Student: The target is the metallopeptidase ImmA from Campylobacterales: MNYAREQFVIAQADIARSKVTNIFPIDPILVAKAYDLEVFTASLPRDVSGQIFYKEKKIFVEATDYITRQVFSIAHEIGHFILHNDGTSHTSKRDTSSSLGLDEKEIEANTFAANLLMPQDEVLRLAGNKYTLDSMASYFGVSSLAMEYRLNKLGVDVYV

The starting design is a minibinder: MSKEAQELAIEEYNELLLEAMKEKPEMFAPLTGRGLQGEPTKEQKEFAEKMKAAAKAIEKKLQ

Folding the sequences together gives this model.
Amino acid sequence: MNYAREQFVIAQADIARSKVTNIFPIDPILVAKAYDLEVFTASLPRDVSGQIFYKEKKIFVEATDYITRQVFSIAHEIGHFILHNDGTSHTSKRDTSSSLGLDEKEIEANTFAANLLMPQDEVLRLAGNKYTLDSMASYFGVSSLAMEYRLNKLGVDVYV
Amino acid sequence: MSKEAQELAIEEYNELLLEAMKEKPEMFAPLTGRGLQGEPTKEQKEFAEKMKAAAKAIEKKLQ
Repeated sequence: MNYAREQFVIAQADIARSKVTNIFPIDPILVAKAYDLEVFTASLPRDVSGQIFYKEKKIFVEATDYITRQVFSIAHEIGHFILHNDGTSHTSKRDTSSSLGLDEKEIEANTFAANLLMPQDEVLRLAGNKYTLDSMASYFGVSSLAMEYRLNKLGVDVYV
Repeated sequence: MSKEAQELAIEEYNELLLEAMKEKPEMFAPLTGRGLQGEPTKEQKEFAEKMKAAAKAIEKKLQ
């Protein structure tokens, strides 16, 4: 993803976040509601973490995922709605989104989700105040794994 | 299961999911906030188990 495209994705995440009260942790369900998207849990196929139906404006996430995983999945599907609404639906596979990262649309949706939930300025503010990884994850309402990945992408040292 | 079979299973399940949402929307309670999901009704729990079984049956059929 080139610099100009990345800045566009970040800007869309900032706009989406501005539609709700800017109190952390950000509630992606309220963000979805601002775009007339409804969010449901369902039993999804084994390798599927999320599903969006663009015309129906419905997001489904795996009912048995931890709440923090569901939160990121919802943010990810909102990203697809804003950035990639060019068909009838999109299915987000666990392996494609986490391990290979070769699909540009998945990279963009992950970038959107990360910036929606964990905006750079707020991450840097907490890191500058020596928050631990776990306390930062708690503050943003994300998993420690997601927080660690975000810090690594921003080039920020993890405080233990 | 091959990637092709997995993608076909996903596509078949997505059709089932949309059809179920159209026919029995009351079986899908929307999420209204972070971690704020009411207790599912008995009917909703039974429906979720049927959907789970359907997903597994589709995967088995396409193996």

Tutor: All the structures and binding changes we discuss are predictions, not measurements.

Student: In the first trial, the binder's loop residue Thr32, which only grazes the target's Ile29, becomes leucine. Does Thr32Leu improve the predicted affinity?

Tutor: No, predicted affinity is steady, so the starting design remains the running best. The leucine brushes the target's Ile29 and Leu30, probably too lightly for its extra hydrophobic surface to matter.

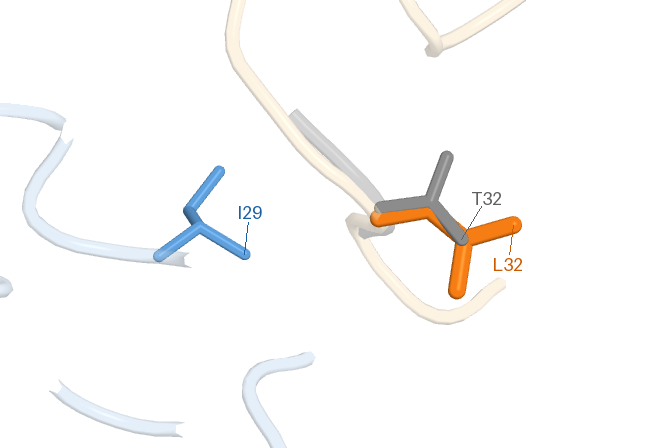
Close-up of Thr32Leu near the target's Ile29, with the old side chain in gray, the new one in orange and target residues in blue. Only one of the repeated predictions is pictured each time, with dashes for its possible hydrogen bonds; a bond that most other predictions lack is treated as absent in the text.

Student: Say we make Glu26Gly and Arg34Tyr together in the binder's loop. Glu26 has no steady target contact. Arg34 lies against the target's Pro25, Asp27, Val71 and Gly141, hydrogen-bonds to the backbone of Ile26, Phe140 and Gly141, and uses its own backbone to bond to Asp27. Gain, loss or no real change?

Tutor: A predicted loss, with no reliable placement of the binder. Tyrosine may be unable to reproduce arginine's bonding, or glycine may loosen the loop; this trial cannot separate the two.

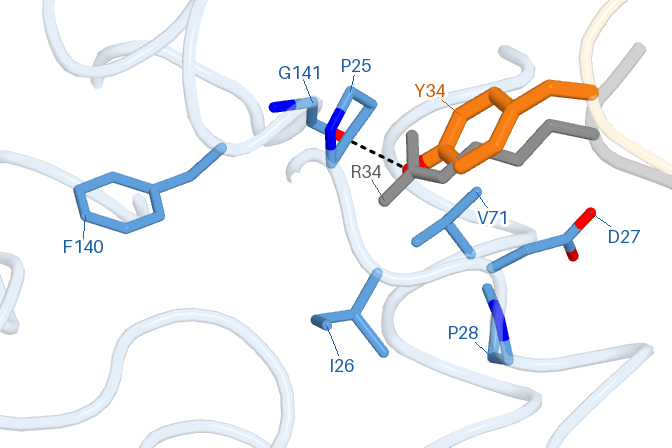
Close-up of Arg34Tyr with the target's Pro25, Ile26, Asp27, Pro28, Val71, Phe140 and Gly141.

Student: Tyr13, in the binder's first helix, rests against the target's Ser43, Leu44 and Pro45 and hydrogen-bonds to the Ser43 backbone. Choose a label for Tyr13Gly: beneficial, detrimental or neutral.

Tutor: Detrimental, by prediction, and how the binder sits becomes uncertain. Glycine leaves nothing to cover that target loop, and its flexibility may also weaken the helix.

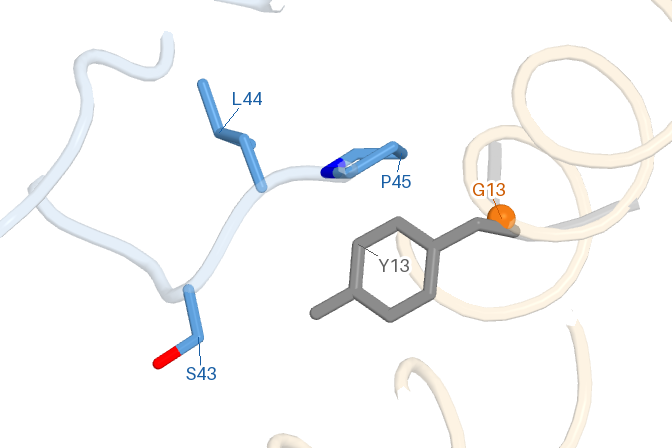
Close-up of Tyr13Gly with the target's Ser43, Leu44 and Pro45.

Student: And Tyr13Trp, replacing the same ring and hydrogen bond? Is its effect on affinity enhancing, neutral or detrimental?

Tutor: Neutral in the prediction, so tyrosine stays. Tryptophan covers the target's Ser43 and Pro45 but gives up the hydrogen bond and the Leu44 contact, and the salt bridge from binder Glu7 to target Lys93 also goes. This suggests that a broad aromatic face matters more here than the hydroxyl.

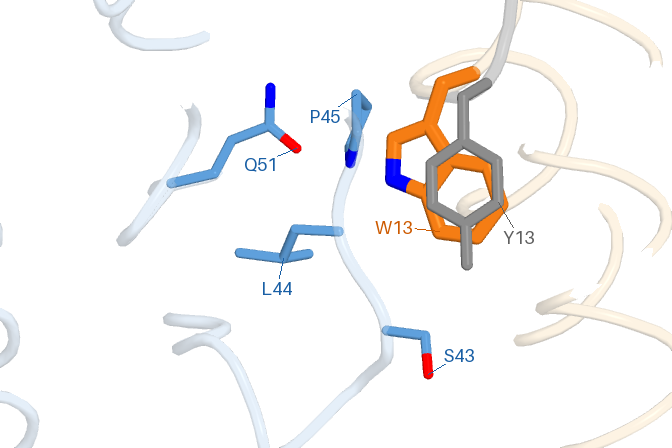
Close-up of Tyr13Trp with the target's Ser43, Leu44, Pro45 and Gln51.

Student: Next along that helix, Asn14 hydrogen-bonds to the target's Gln51 and Thr91 and touches Phe53. After Asn14Ala, is the binder expected to bind more or less avidly?

Tutor: Far more avidly, the prediction says, and this becomes the running best. Alanine keeps only the Phe53 contact, so the contacts alone don't explain the gain. Alanine favors a helix much more than asparagine does, and the old hydrogen bonds may not have repaid the cost of stripping water from an amide.

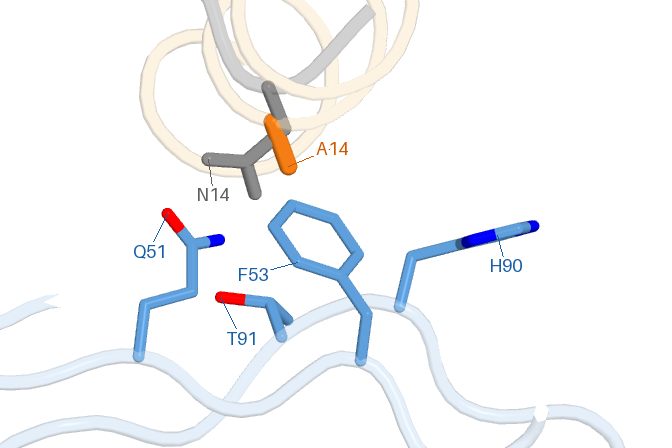
Close-up of Asn14Ala with the target's Gln51, Phe53, His90 and Thr91.

Student: Ala29, in the binder's loop, lightly touches the target's Phe40 and Thr41. What is the predicted consequence of Ala29Gly?

Tutor: Decline. The glycine backbone gains hydrogen bonding to the target's Thr41, but binder Arg34 loses its bond to target Asp27, and binder Glu59 its bond to the target's Arg46 backbone. A more flexible loop may cost more than the new bonding returns.

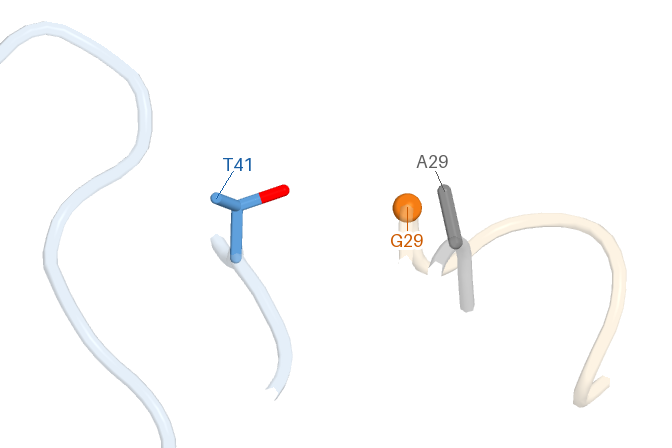
Close-up of Ala29Gly with the target's Thr41.

Student: Leu18, in the binder's first helix, lies against the target's Phe53 and Glu56. Does Leu18Val improve the predicted affinity?

Tutor: No, predicted affinity drops sharply. Valine still touches both residues, though a backbone hydrogen bond from binder Ala48 to target Ser43 disappears. Being shorter and branched next to the backbone, valine probably fills the site less well and suits the helix poorly.

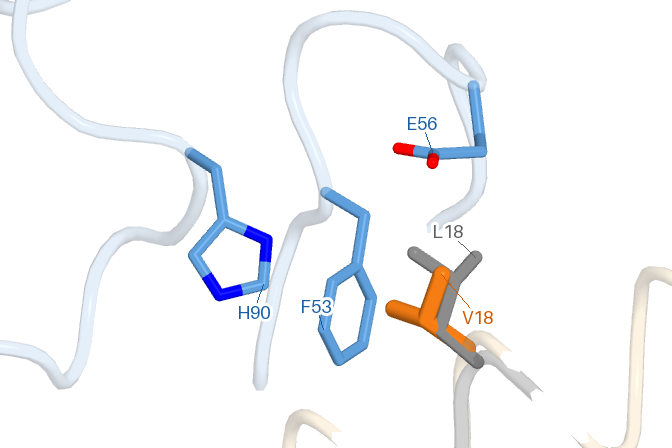
Close-up of Leu18Val with the target's Phe53, Glu56 and His90.

Student: The binder's loop residue Phe28 sits against the target's Phe40 and Phe60. Say we introduce Phe28Ile. Gain, loss or no real change?

Tutor: A large predicted loss, leaving no trustworthy bound arrangement. Isoleucine is hydrophobic too, so the likely need is for the shape and reach of a flat ring against those two target rings.

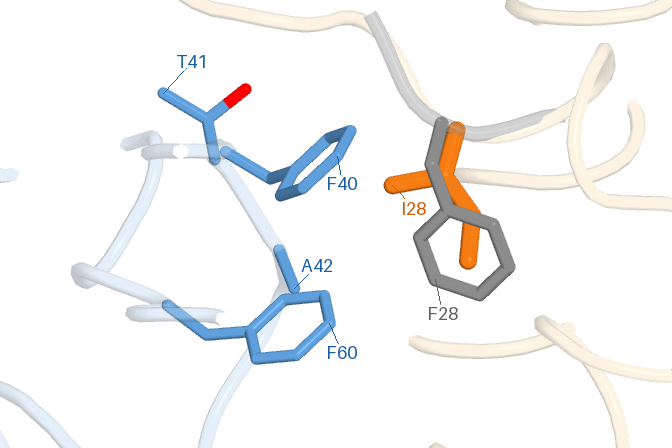
Close-up of Phe28Ile with the target's Phe40, Thr41, Ala42 and Phe60.

Student: Back to the binder's Leu18, beside the target's Phe53 and Glu56. Which label fits Leu18Lys: beneficial, detrimental or neutral?

Tutor: Beneficial, as modelled, and it joins Asn14Ala in the running best. Lysine keeps both contacts, and elsewhere binder Gln6 gains a hydrogen bond to target Asp47, while binder Ile10 leaves target Pro45. Lysine's long carbon chain can plausibly stand in for leucine while its charge complements Glu56, although no salt bridge appears.

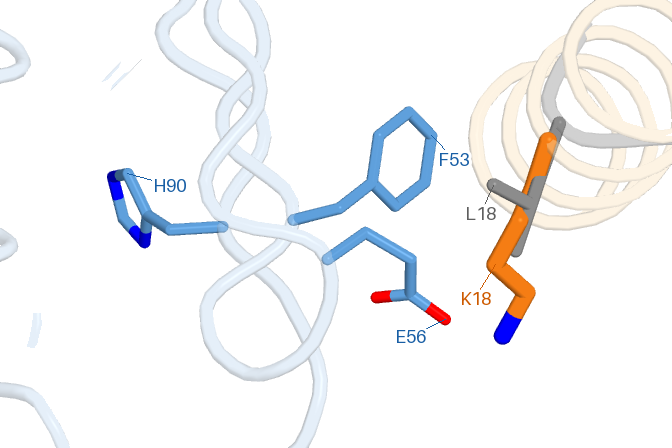
Close-up of Leu18Lys with the target's Phe53, Glu56 and His90.

Student: The binder's Arg34 still touches the target's Pro25, Asp27, Val71 and Gly141, with hydrogen bonds to Ile26, Asp27 and Gly141. Would you classify Arg34Lys as enhancing, neutral or detrimental?

Tutor: Detrimental to predicted affinity. Lysine holds only the bond from its own backbone to the target's Asp27. Positive charge alone seems insufficient, perhaps because arginine's flat guanidinium group offers more surface and more hydrogen-bond donors.

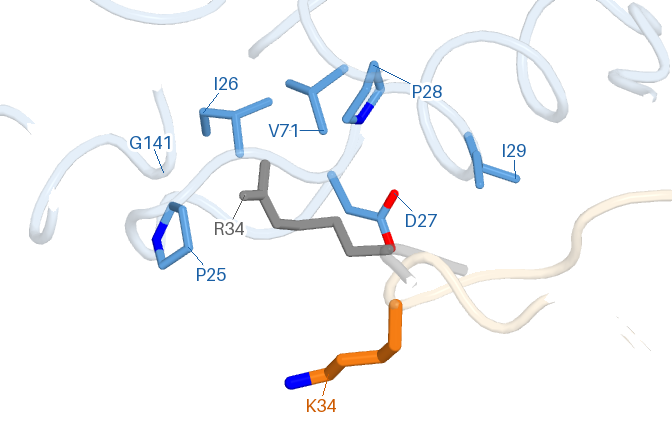
Close-up of Arg34Lys with the target's Pro25, Ile26, Asp27, Pro28, Ile29, Val71 and Gly141.

Student: Its neighbor in the binder, Gly35, just skims the target's Ile67. After Gly35Ile, is binding expected to be more or less avid?

Tutor: Much less avid, going by the prediction. Isoleucine finds no steady target contact. Losing so faint a touch hardly explains the drop; the loop may need a backbone turn that glycine allows and isoleucine resists.

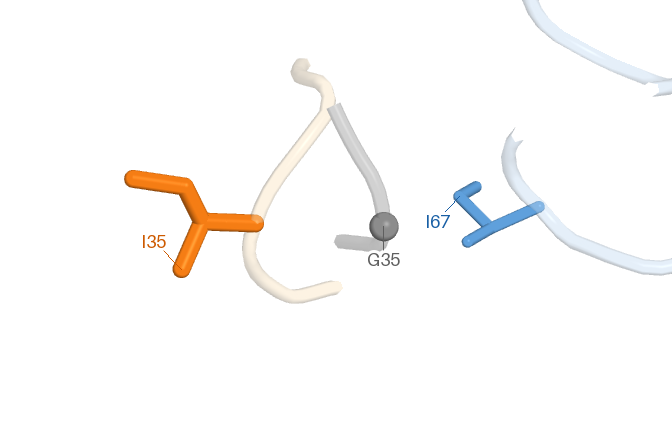
Close-up of Gly35Ile with the target's Ile67.

Student: Now Lys18Glu with Met21Ile, both in the binder's first helix. Lys18 touches the target's Phe53 and Glu56, and Met21 its Phe40, Lys58 and Phe60. A verdict on the predicted consequence?

Tutor: Decline, and a steep one. Glu18 keeps its neighbors and hydrogen-bonds to the target's His90, but puts a negative charge close to Glu56. Ile21 loses the target's Phe40 and picks up Phe53 and Glu56, and binder Glu7 loses its salt bridge. Charge repulsion and poorer coverage of Phe40 are both plausible, but neither substitution can be singled out.

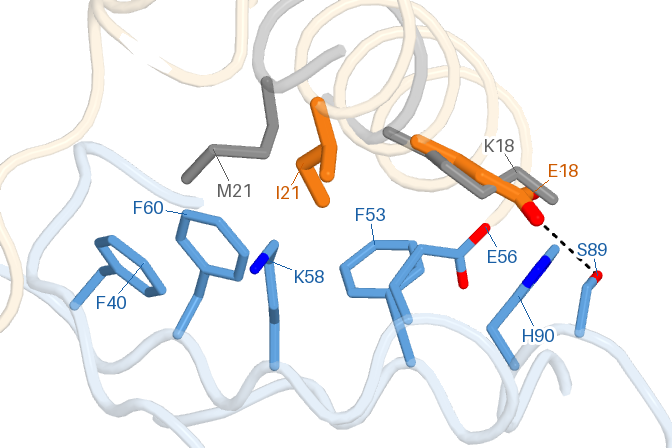
Close-up of Met21Ile and Lys18Glu with the target's Phe40, Phe53, Glu56, Lys58, Phe60, Ser89 and His90.

Student: In the running best, Tyr13 covers the target's Leu44 and Pro45 and bonds to the Ser43 backbone. Does Tyr13Asp improve the predicted affinity?

Tutor: No, predicted affinity falls a long way, and the binder can no longer be placed with confidence. A short, charged side chain is probably a poor match for that nonpolar surface. Of the replacements tried here, only the aromatic one holds up.

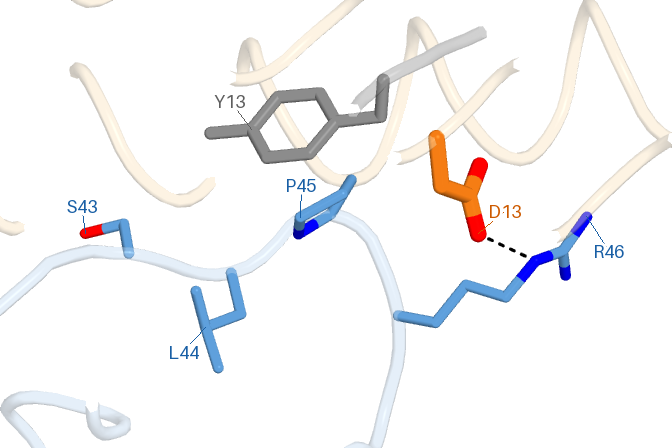
Close-up of Tyr13Asp with the target's Ser43, Leu44, Pro45 and Arg46.

Student: Met27, in the binder's loop, makes no lasting contact with the target. Say we try Met27Leu. Gain, loss or no real change?

Tutor: A predicted loss. Leucine makes no lasting contact either, so the interface offers no explanation. Methionine may help support the binder's own loop.

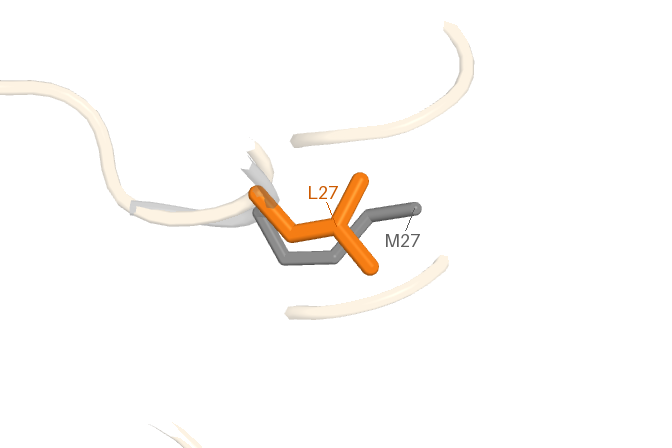
Close-up of Met27Leu, with no target residue near enough to be drawn.

Student: Ala55, in the binder's second helix, also lacks a steady target contact. Choose a label for Ala55Leu: beneficial, detrimental or neutral.

Tutor: Beneficial in the prediction, so it is added to the running best. Leucine reaches the target's Pro45, while binder Ile10 regains Pro45 and binder Lys52 settles against target Ser43. The longer side chain likely buries nonpolar surface that alanine could not reach, while still suiting a helix.

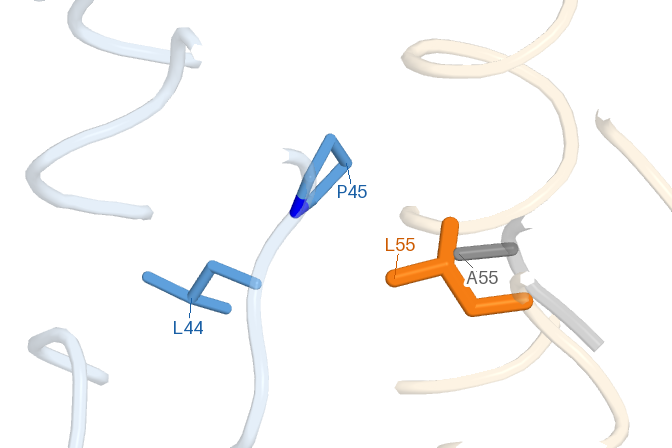
Close-up of Ala55Leu with the target's Leu44 and Pro45.

Student: Consider Glu19Lys with Ala29Leu. The binder's Glu19, in the first helix, has no steady target contact, and its Ala29 grazes the target's Phe40 and Thr41. Is the pair enhancing, neutral or detrimental?

Tutor: Enhancing, by prediction, and both enter the running best. Lys19 has no steady contact, and Leu29 only brushes the target's Phe40. The backbone of binder Thr32 gains a hydrogen bond to target Lys33, while binder Arg34 loses contact with target Pro25 and Ile26. The loop may have settled differently, but these changes don't clearly explain the gain, and neither substitution can take the credit alone.

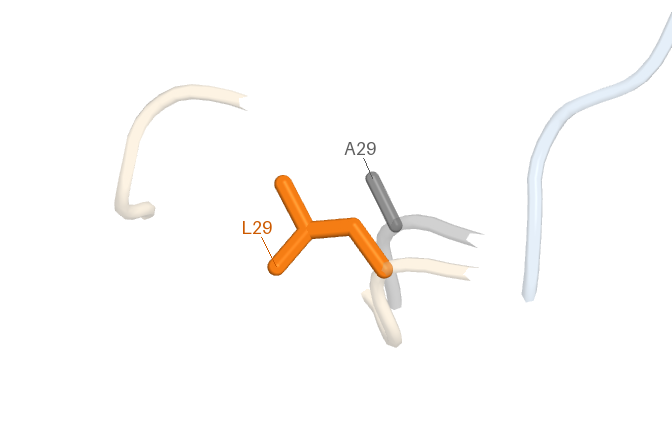
Close-up of Ala29Leu, with no target residue near enough to be drawn.

Student: Which design is best overall?

Tutor: The one carrying Asn14Ala, Leu18Lys, Glu19Lys, Ala29Leu and Ala55Leu. It is predicted to bind far better than the start, with a confidently modelled interface: MSKEAQELAIEEYAELLKKAMKEKPEMFLPLTGRGLQGEPTKEQKEFAEKMKAALKAIEKKLQ

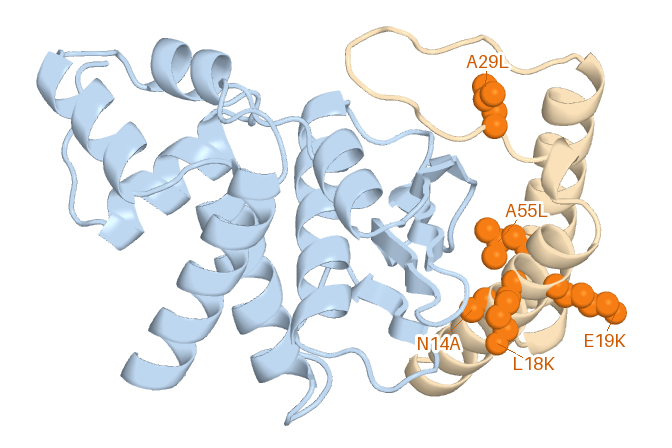
The whole final complex, with the target in pale blue, the binder in pale orange and the side chains that differ from the start as orange spheres.

Student: So what does this target want from a binder?

Tutor: The predictions favor nonpolar coverage of two patches. The target's Phe40, Phe53 and Phe60 are met by the binder's Leu17, Met21, Phe28 and Pro30, with a small alanine at 14 and a long, positive lysine at 18 beside target Glu56. The target's loop from Ser43 to Pro45 is met by the binder's Ile10, an aromatic at 13 and leucine at 55.

Around these patches, binder Glu7 pairs with target Lys93, and binder Leu31 bonds backbone to backbone with target Val39. Several of these residues, including Glu7, Leu17 and Leu31, were never varied, so their roles rest on modelled contacts alone.

In the binder's loop, the predictions favor keeping Met27, Phe28, Gly35 and Arg34, although the arginine ends with a reduced footprint. They disfavor glycine at 29, glycine or aspartate at 13, valine at 18, and glutamate at 18 combined with isoleucine at 21. Overall, they appear to reward nonpolar fit and residues that suit the binder's backbone more than extra hydrogen bonds.